Student: How does a small helical protein grip a surface where exposed nonpolar side chains lie beside charged ones? It has to cover the former without leaving the latter short of partners. My case is a ferroxidase from Malassezia.

The target sequence: MGVAPRSRHMVPARAAHTTPVWAKGAAFSTPTYRAGELRMVDYHRMIDHSLDTLTSQLEELMETQDIDALEEKAPQGSEEGEWDVEYATGVINVRLGSYGTYVINKQPPTQQLWLSSPTSGPKRFDYDTDKGVWFTYRDGELFLFHELLSRELSAVFDTPLSLHL

The starting binder, 84 residues long: MSKEELAEEAREVAEQQIELLKEFIEDPDMTSAEFKRRWSELMDRFQEATSDPAMGSLGEEIHAEYRPEIEKYMDRMAEKMDSQ

Predicted starting complex, target first:
């Protein structure tokens, strides 16, 4: 296998064959996420359940949080807007007033879950059937959808959230 | 690009989406991974063309124009994928 030519030998200029196996093995031994192939009927059932489950959590959050207080803390210069959650035809619109709008939707041709985040931009997640999670890699970095959304909405709602799908 | 050129690009993309669906349905050698890659590229082009403010609601109108035919071939693609 070709190793990218770089100054890894300044790593203690040890020959490539002396590169610590644990460093390479650790990269290979970390969980690797793989897109599973689903029957389309199974994809629809799974993604529709995921979006339903997420919508319920978001609706409850909207009902229990002090929206007026959150708008007072919103970044200056942001446009105010409605706060609501709307789920229809495979698309969730999460309007968070001055914090922006999240759009989460199914994408059947690629069997994906798509996210448009006002904070982190668009991401397209694949489903790992063995691990039961939506994941993506962007610039080599792994994102799990539930962790990403939980982290971003925790910042918006100023409270720890642990969303599940 | 002008509004007219953006609209033409959006229509071209929609037509290529239909052709890609037909190709996937008919070509036993095209893998799901290759189909998904090409589909994603087409969706990027569509979004780029329709996100320009000059388009206003025209992107939605174009999408609605092609939706029946796209849905027809998406259903056939799903049948192929489910019968494998």
């Amino acid at each position: 296998m070709g190793v990218a030519p770089r100054s890894r030998h300044m790593v203690p200029a040890r020959a490539a064959h002396t590169t610590p196996v644990w460093a390479k093995g650790a990269a290979f031994s970390t969980p690797t996420y793989r897109a599973g192939e689903l029957r389309m009927v199974d994809y629809h059932r799974m993604i529709d359940h995921s979006l339903d489950t997420l919508t319920s959590q978001l609706e409850e959050l909207m009902e229990t949080q002090d929206i007026d207080a959150l708008e007072e803390k919103a970044p200056q210069g942001s446009e105010e807007g409605e706060w609501d959650v709307e789920y229809a035809t495979g698309v969730i619109n999460v309007r968070l007033g001055s914090y922006g709008t999240y759009v989460i939707n199914k994408q059947p041709p690629t069997q994906q879950l798509w996210l448009s985040s006002p904070t982190s931009g668009p991401k397209r997640f694949d489903y790992d059937t063995d691990k039961g999670v939506w994941f993506t890699y962007r610039d080599g970095e792994l994102f799990l959808f539930h962790e990403l959304l939980s982290r971003e909405l925790s910042a918006v709602f100023d409270t720890p959230l642990s969303l599940h799908l | 690009m002008s509004k007219e050129e953006l609209a033409e690009e959006a229509r071209e993309v929609a037509e290529q989406q239909i052709e890609l669906l037909k190709e996937f349905i008919e070509d036993p050698d095209m893998t799901s991974a290759e189909f998904k890659r090409r589909w994603s590229e087409l969706m990027d082009r569509f979004q780029e063309a329709t996100s320009d403010p000059a388009m206003g609601s025209l992107g939605e109108e174009i999408h609605a124009e092609y939706r029946p035919e796209i849905e027809k071939y998406m259903d056939r693609m799903a049948e192929k994928m489910d019968s494998q």

Tutor: All structures and outcomes here are computed, not measured. The binder starts with its second and third helices against the target. Binder F35, K36 and W39 meet target P109 and T110, with W39 also hydrogen-bonding to target Q107. Binder M43 and D44 reach target W114 and R124 on the strands. Each step is compared with the working design, the best so far.

Student: The first mutation is A78K, in helix 3, where the alanine rests against target M40. What happens?

Tutor: It is predicted to impair binding. No reliable pose emerges, so I can only infer that a long, charged side chain fits poorly there.

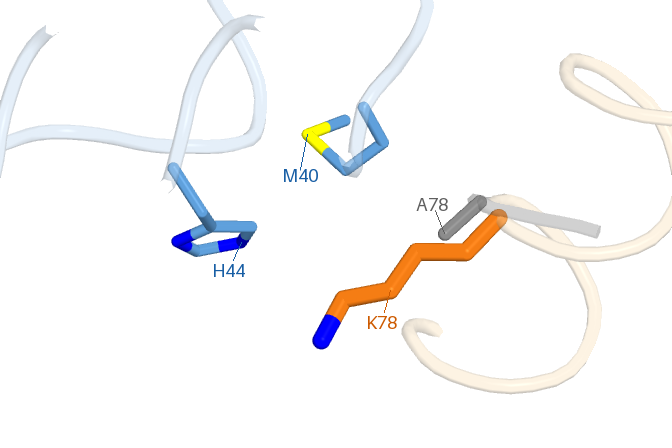
A78K overlaid on the earlier pose near target M40 and H44, with the old side chain gray, the new one orange and target residues blue. Each close-up shows one of several predicted models, with close polar atoms joined by dashes; a bond that most other predictions lack is treated as absent in the text.

Student: And S40D? This helix 2 serine only grazes target R124.

Tutor: The calculation strongly disfavors it, and the binder's placement becomes uncertain. Aspartate looks like a natural partner for arginine, but perhaps it lacks the room or geometry to pair.

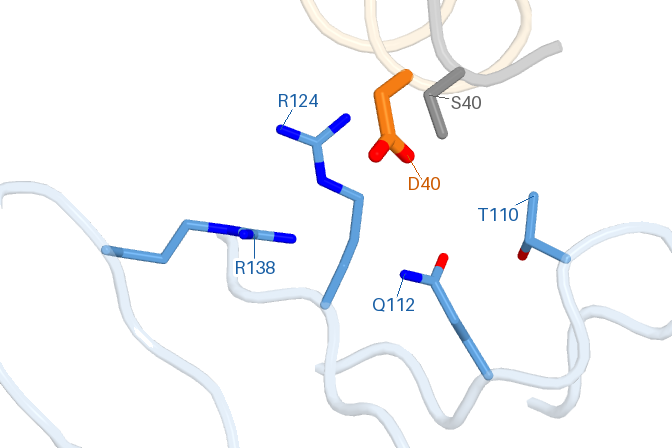
S40D with target T110, Q112, R124 and R138.

Student: What about S40A, at that same serine beside target R124?

Tutor: That is disfavored too, less severely, again without a dependable pose. Alanine removes only the hydroxyl, which suggests that this small polar group is useful.

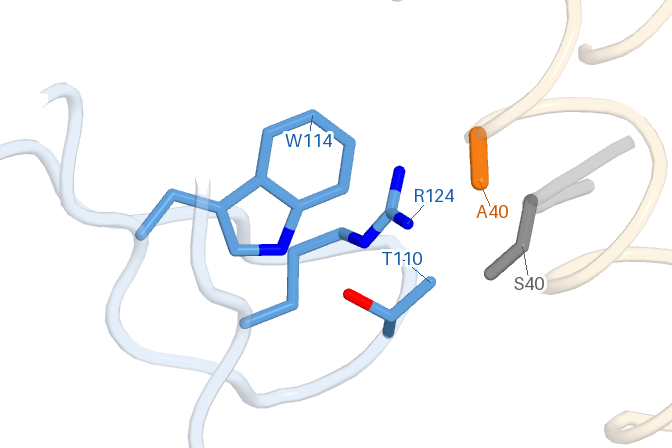
S40A with target T110, W114 and R124.

Student: Next come D44Y, Q47M and M74G together. D44 forms a salt bridge with target R124, Q47 brushes that arginine, and M74 lies against target P108 and P109.

Tutor: The set is predicted to impair binding, and its pose is unresolved. It removes a charge pair and nonpolar bulk, and glycine can loosen a helix, but I cannot single out a cause.

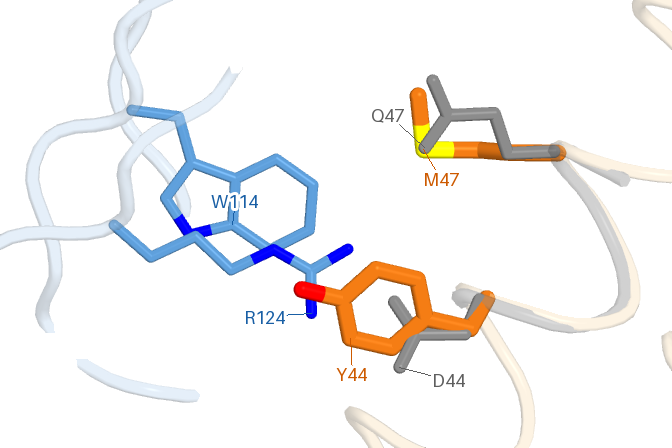
Q47M and D44Y overlaid on the earlier pose near target W114 and R124.

Student: Suppose only the salt-bridging aspartate changes, with D44F?

Tutor: The calculation disfavors it and gives no trustworthy arrangement. Neither aromatic replacement can supply a negative charge, so pairing with target R124 probably matters.

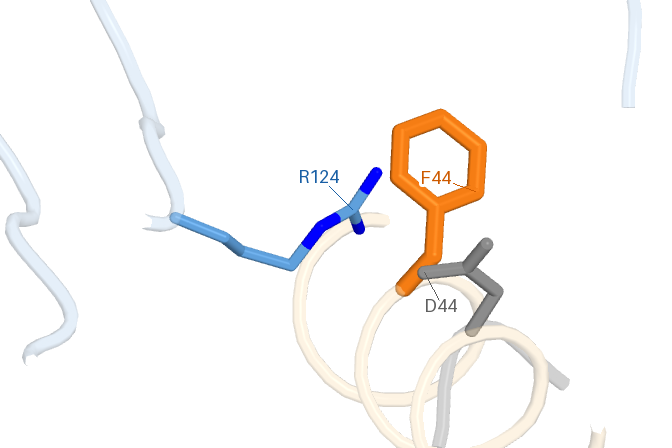
D44F with target R124.

Student: K36V changes a helix 2 lysine that leans on target T110. How does it fare?

Tutor: It is predicted to impair binding, leaving the docking in doubt. Valine may be too short to replace lysine's hydrocarbon stretch, and it is less comfortable in helices.

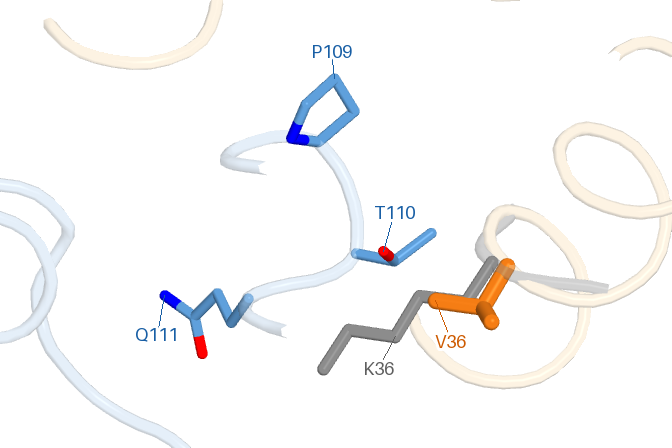
K36V overlaid on the earlier pose near target P109, T110 and Q111.

Student: What of T50I, in helix 2? The threonine has no consistent contact with the target.

Tutor: This one is predicted to improve binding and enters the working design. Isoleucine makes no consistent contact either at this stage. Elsewhere, binder M77 meets target M40 and binder D82 forms a salt bridge with target R39, while binder M74 leaves target P108. The effect may be indirect, through how the helices settle.

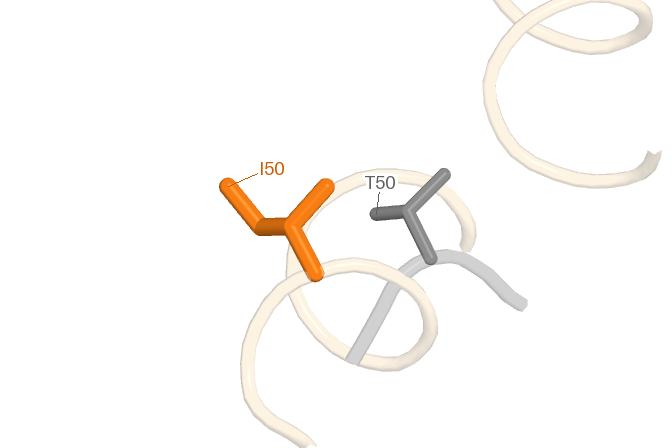
T50I, with no target residue close enough to draw.

Student: Then I70K, in helix 3, where the isoleucine also lacks a lasting target contact?

Tutor: The calculation strongly favors it, so it is kept. The lysine finds no lasting partner, but the pose shifts. Binder M43 now meets target R124, and binder Q47 lies against target W114 and hydrogen-bonds to R124, while the salt bridge from binder D82 disappears. The new seating plausibly helps, though the contacts don't show why lysine brings it about.

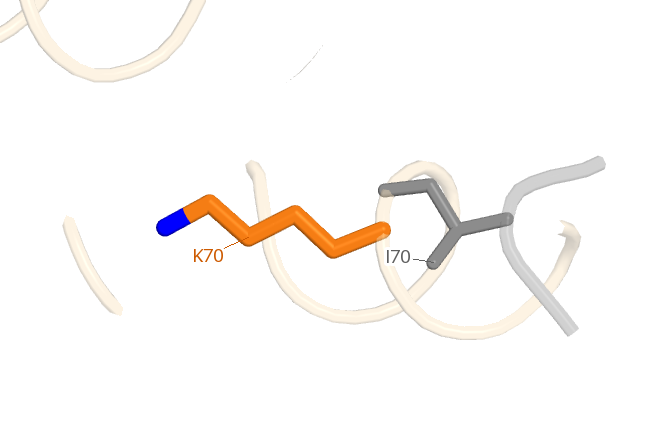
I70K, with no target residue near enough to show.

Student: Now S40T, R67I and M81Y. S40 skims target T110 and R124, while in helix 3, R67 touches target V91 and M81 touches target P109.

Tutor: Together they are predicted to impair binding greatly. T40 still skims the same residues, I67 only grazes target T89 and V91, and Y81 lies against target M40 and Q111. Binder M43 loses target R124. Poorer packing may be responsible, but the mutations cannot be separated.

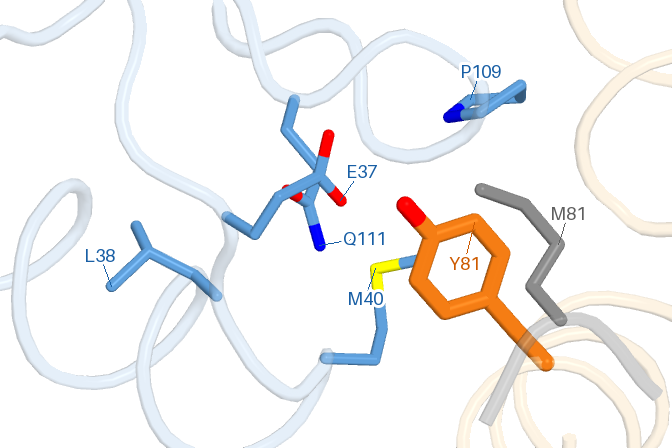
M81Y with target E37, L38, M40, P109 and Q111.

Student: How about A78E, back at the alanine against target M40?

Tutor: It is disfavored by the calculation. The glutamate keeps that contact and hydrogen-bonds to target H44, and binder E60 gains a salt bridge with target R95. However, binder M43 and Q47 both lose target R124. With lysine also disfavored, I infer that long, charged residues at 78 disturb the overall seating.

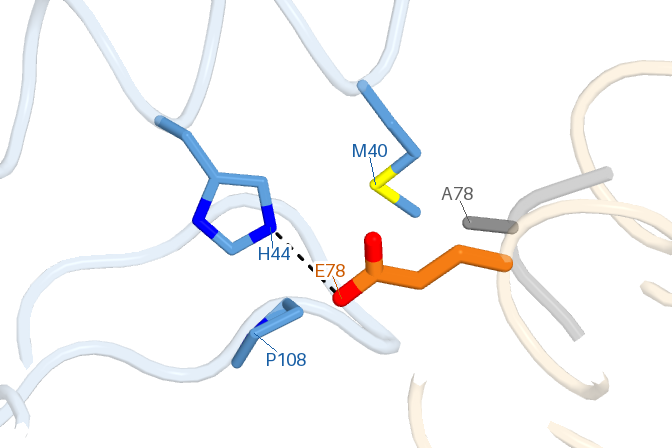
A78E with target M40, H44 and P108.

Student: And Q47E? The glutamine now touches target W114, P122 and R124, and hydrogen-bonds to the arginine.

Tutor: It is predicted to impair binding sharply. Glutamate forms a salt bridge with R124 but gives up W114 and P122. Binder K36 gains target T110, while binder M43 loses R124 and binder E60 loses target V103. In this setting, the charge pair seems not to repay the lost packing.

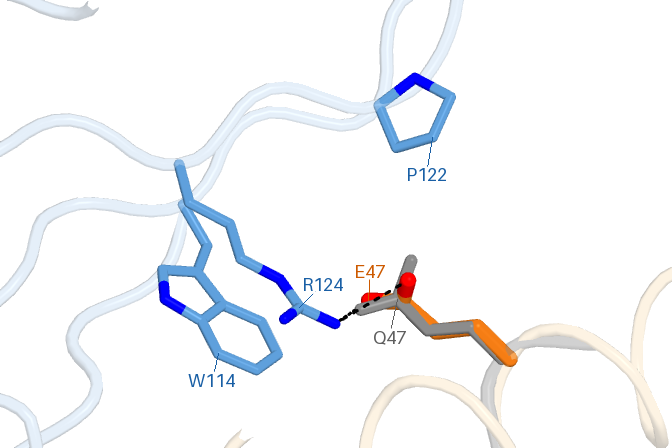
Q47E with target W114, P122 and R124, the old binder overlaid on the new pose.

Student: F46Y adds a hydroxyl to a helix 2 ring that sits against target W114. What follows?

Tutor: The calculation strongly disfavors it. Tyrosine still touches W114, and binder R67 gains target T89, but binder E60 loses target V103. The hydroxyl may be awkward to accommodate, though these contacts hardly explain so large an effect.

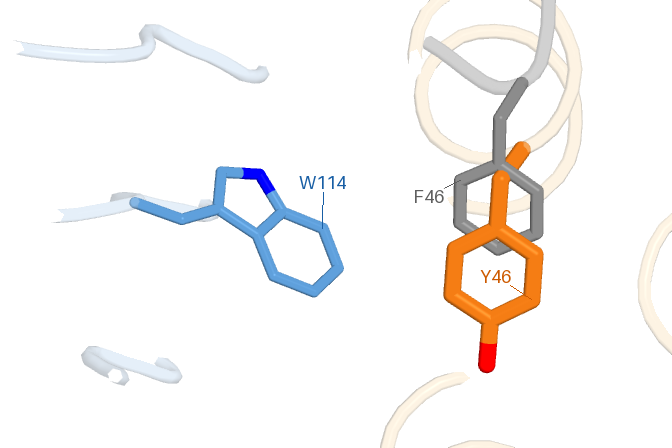
F46Y with target W114.

Student: The next step combines Q47E, H63M and R67K. Q47 touches target W114, P122 and R124, while in helix 3, H63 meets W114 and R67 meets target V91.

Tutor: The combination is predicted to improve binding, and all three join the working design. E47 now forms its salt bridge with R124 while touching P122 and hydrogen-bonding to W114. M63 lies against W114, and K67 touches target T89 and V91, hydrogen-bonding to the T89 backbone. Binder S40 gains a backbone hydrogen bond with R124. Since Q47E alone is strongly disfavored, one or both companions may position the glutamate better.

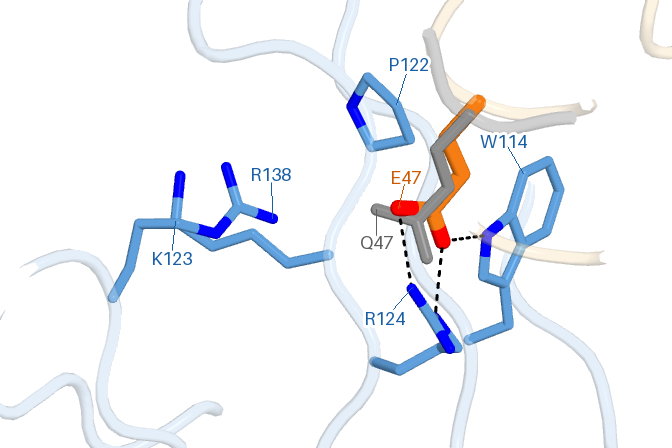
Q47E with target W114, P122, K123, R124 and R138.

Student: What does F35W do? That helix 2 phenylalanine lies against target P109.

Tutor: It is predicted to impair binding severely, with no credible pose. Aromatic rings often stack well on proline, but tryptophan may be too large here.

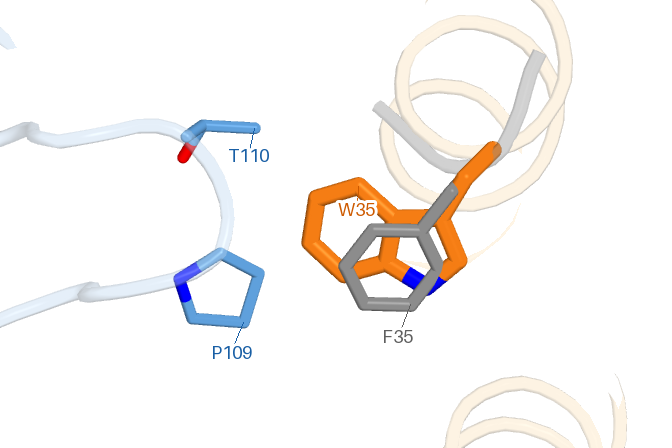
F35W overlaid on the earlier pose near target P109 and T110.

Student: Consider E47D, K67R and M74A. E47 bonds to target W114 and R124, K67 to the backbone of target T89, and M74 covers target P108 and P109.

Tutor: Predicted binding is essentially unchanged, so the working design stays. D47 keeps both the hydrogen bond and the salt bridge, R67 retains only target V91, and A74 has no regular contact. Binder S40 loses its bond to R124, and binder F46 leaves W114. The preserved acid may be enough, though opposing effects could cancel.

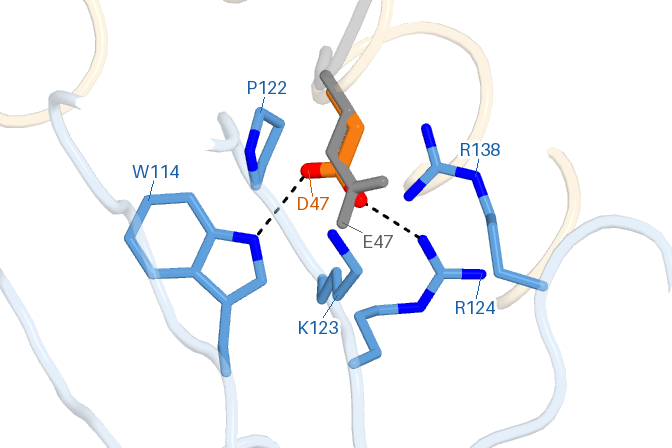
E47D with target W114, P122, K123, R124 and R138.

Student: And F46L, replacing the ring against target W114?

Tutor: It is heavily disfavored by the calculation. Leucine makes no sustained contact and the pose moves. Binder M43 loses target Q107 and R124, and binder E47 loses its hydrogen bond to W114. Taken with tyrosine, this suggests that phenylalanine's shape and nonpolar edge both help seat the helix.

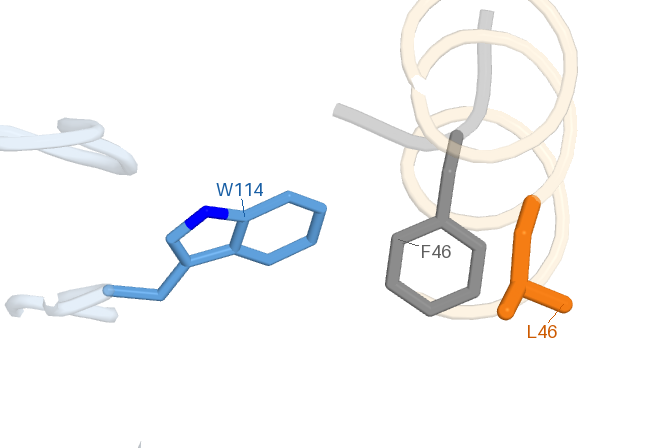
F46L with target W114.

Student: M43I changes the helix 2 methionine that spans target Q107, W114 and R124. What is the result?

Tutor: It is predicted to impair binding substantially. Isoleucine keeps W114 and R124 but misses Q107. Binder S40 and E47 lose their hydrogen bonds to R124 and W114 respectively, and binder F46 leaves W114. A flexible, unbranched chain probably fits where a branched one displaces its neighbors.

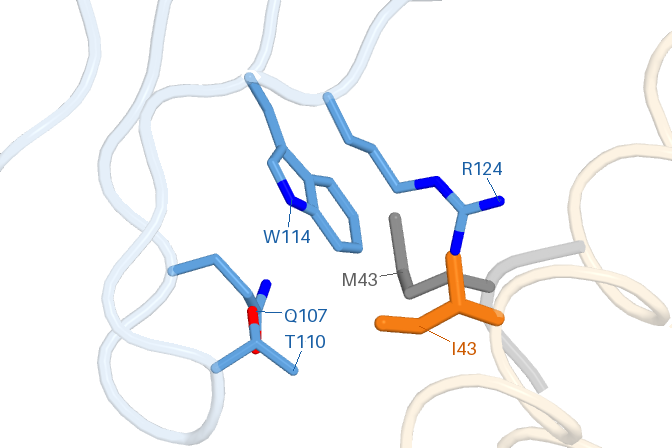
M43I with target Q107, T110, W114 and R124.

Student: What about F35Q, S40A and M43Q together? F35 touches target P109, S40 has its backbone hydrogen bond with target R124, and M43 spans target Q107, W114 and R124.

Tutor: The calculation strongly disfavors them, and no convincing pose remains. Making two nonpolar contact residues polar could be costly, but S40A is disfavored alone in the starting design, so the blame cannot be assigned.

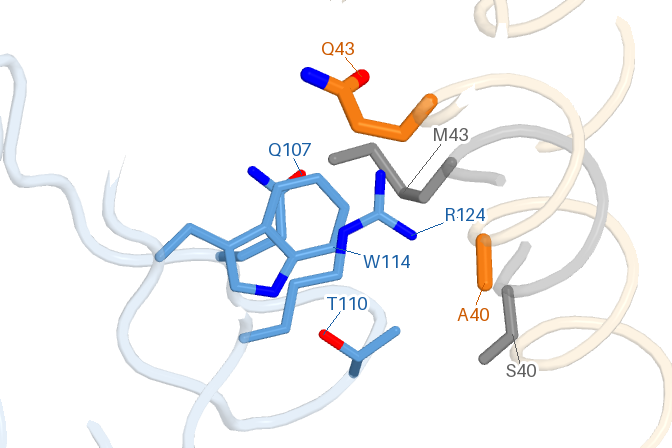
M43Q and S40A with target Q107, T110, W114 and R124.

Student: Which design is best overall?

Tutor: The one carrying T50I, I70K, Q47E, H63M and R67K. It is predicted to bind far better than the start, with a confidently modelled interface in which binder I50 now touches target W114 and P122.

Its sequence: MSKEELAEEAREVAEQQIELLKEFIEDPDMTSAEFKRRWSELMDRFEEAISDPAMGSLGEEIMAEYKPEKEKYMDRMAEKMDSQ

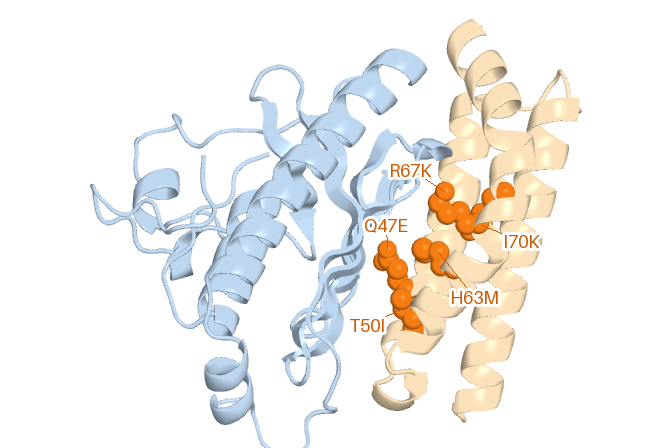
The final complex, with the target pale blue, the binder pale orange and side chains that differ from the start as orange spheres.

Student: So what does this target want from a binder?

Tutor: The predictions favor nonpolar cover for target W114, especially phenylalanine at binder 46 and methionine at 43, with I50 and M63 alongside. Next to that, target R124 is served by a small serine at binder 40 and acids at 44 and 47, although glutamate at 47 is favored only in the company of M63 and K67.

Around target P109 and T110, they favor keeping binder F35 and K36, while W39 contributes contacts but is never varied. Near target M40, alanine is preferred at binder 78. Lysine at binder 70 is strongly favored, apparently through its effect on the pose.

The calculations argue against resizing the rings at binder 35 and 46, branching at 36 or 43, an aromatic at 44, aspartate or alanine at 40, and long charged residues at 78. They also caution against adding a salt bridge at the expense of the packing around target W114 and R124.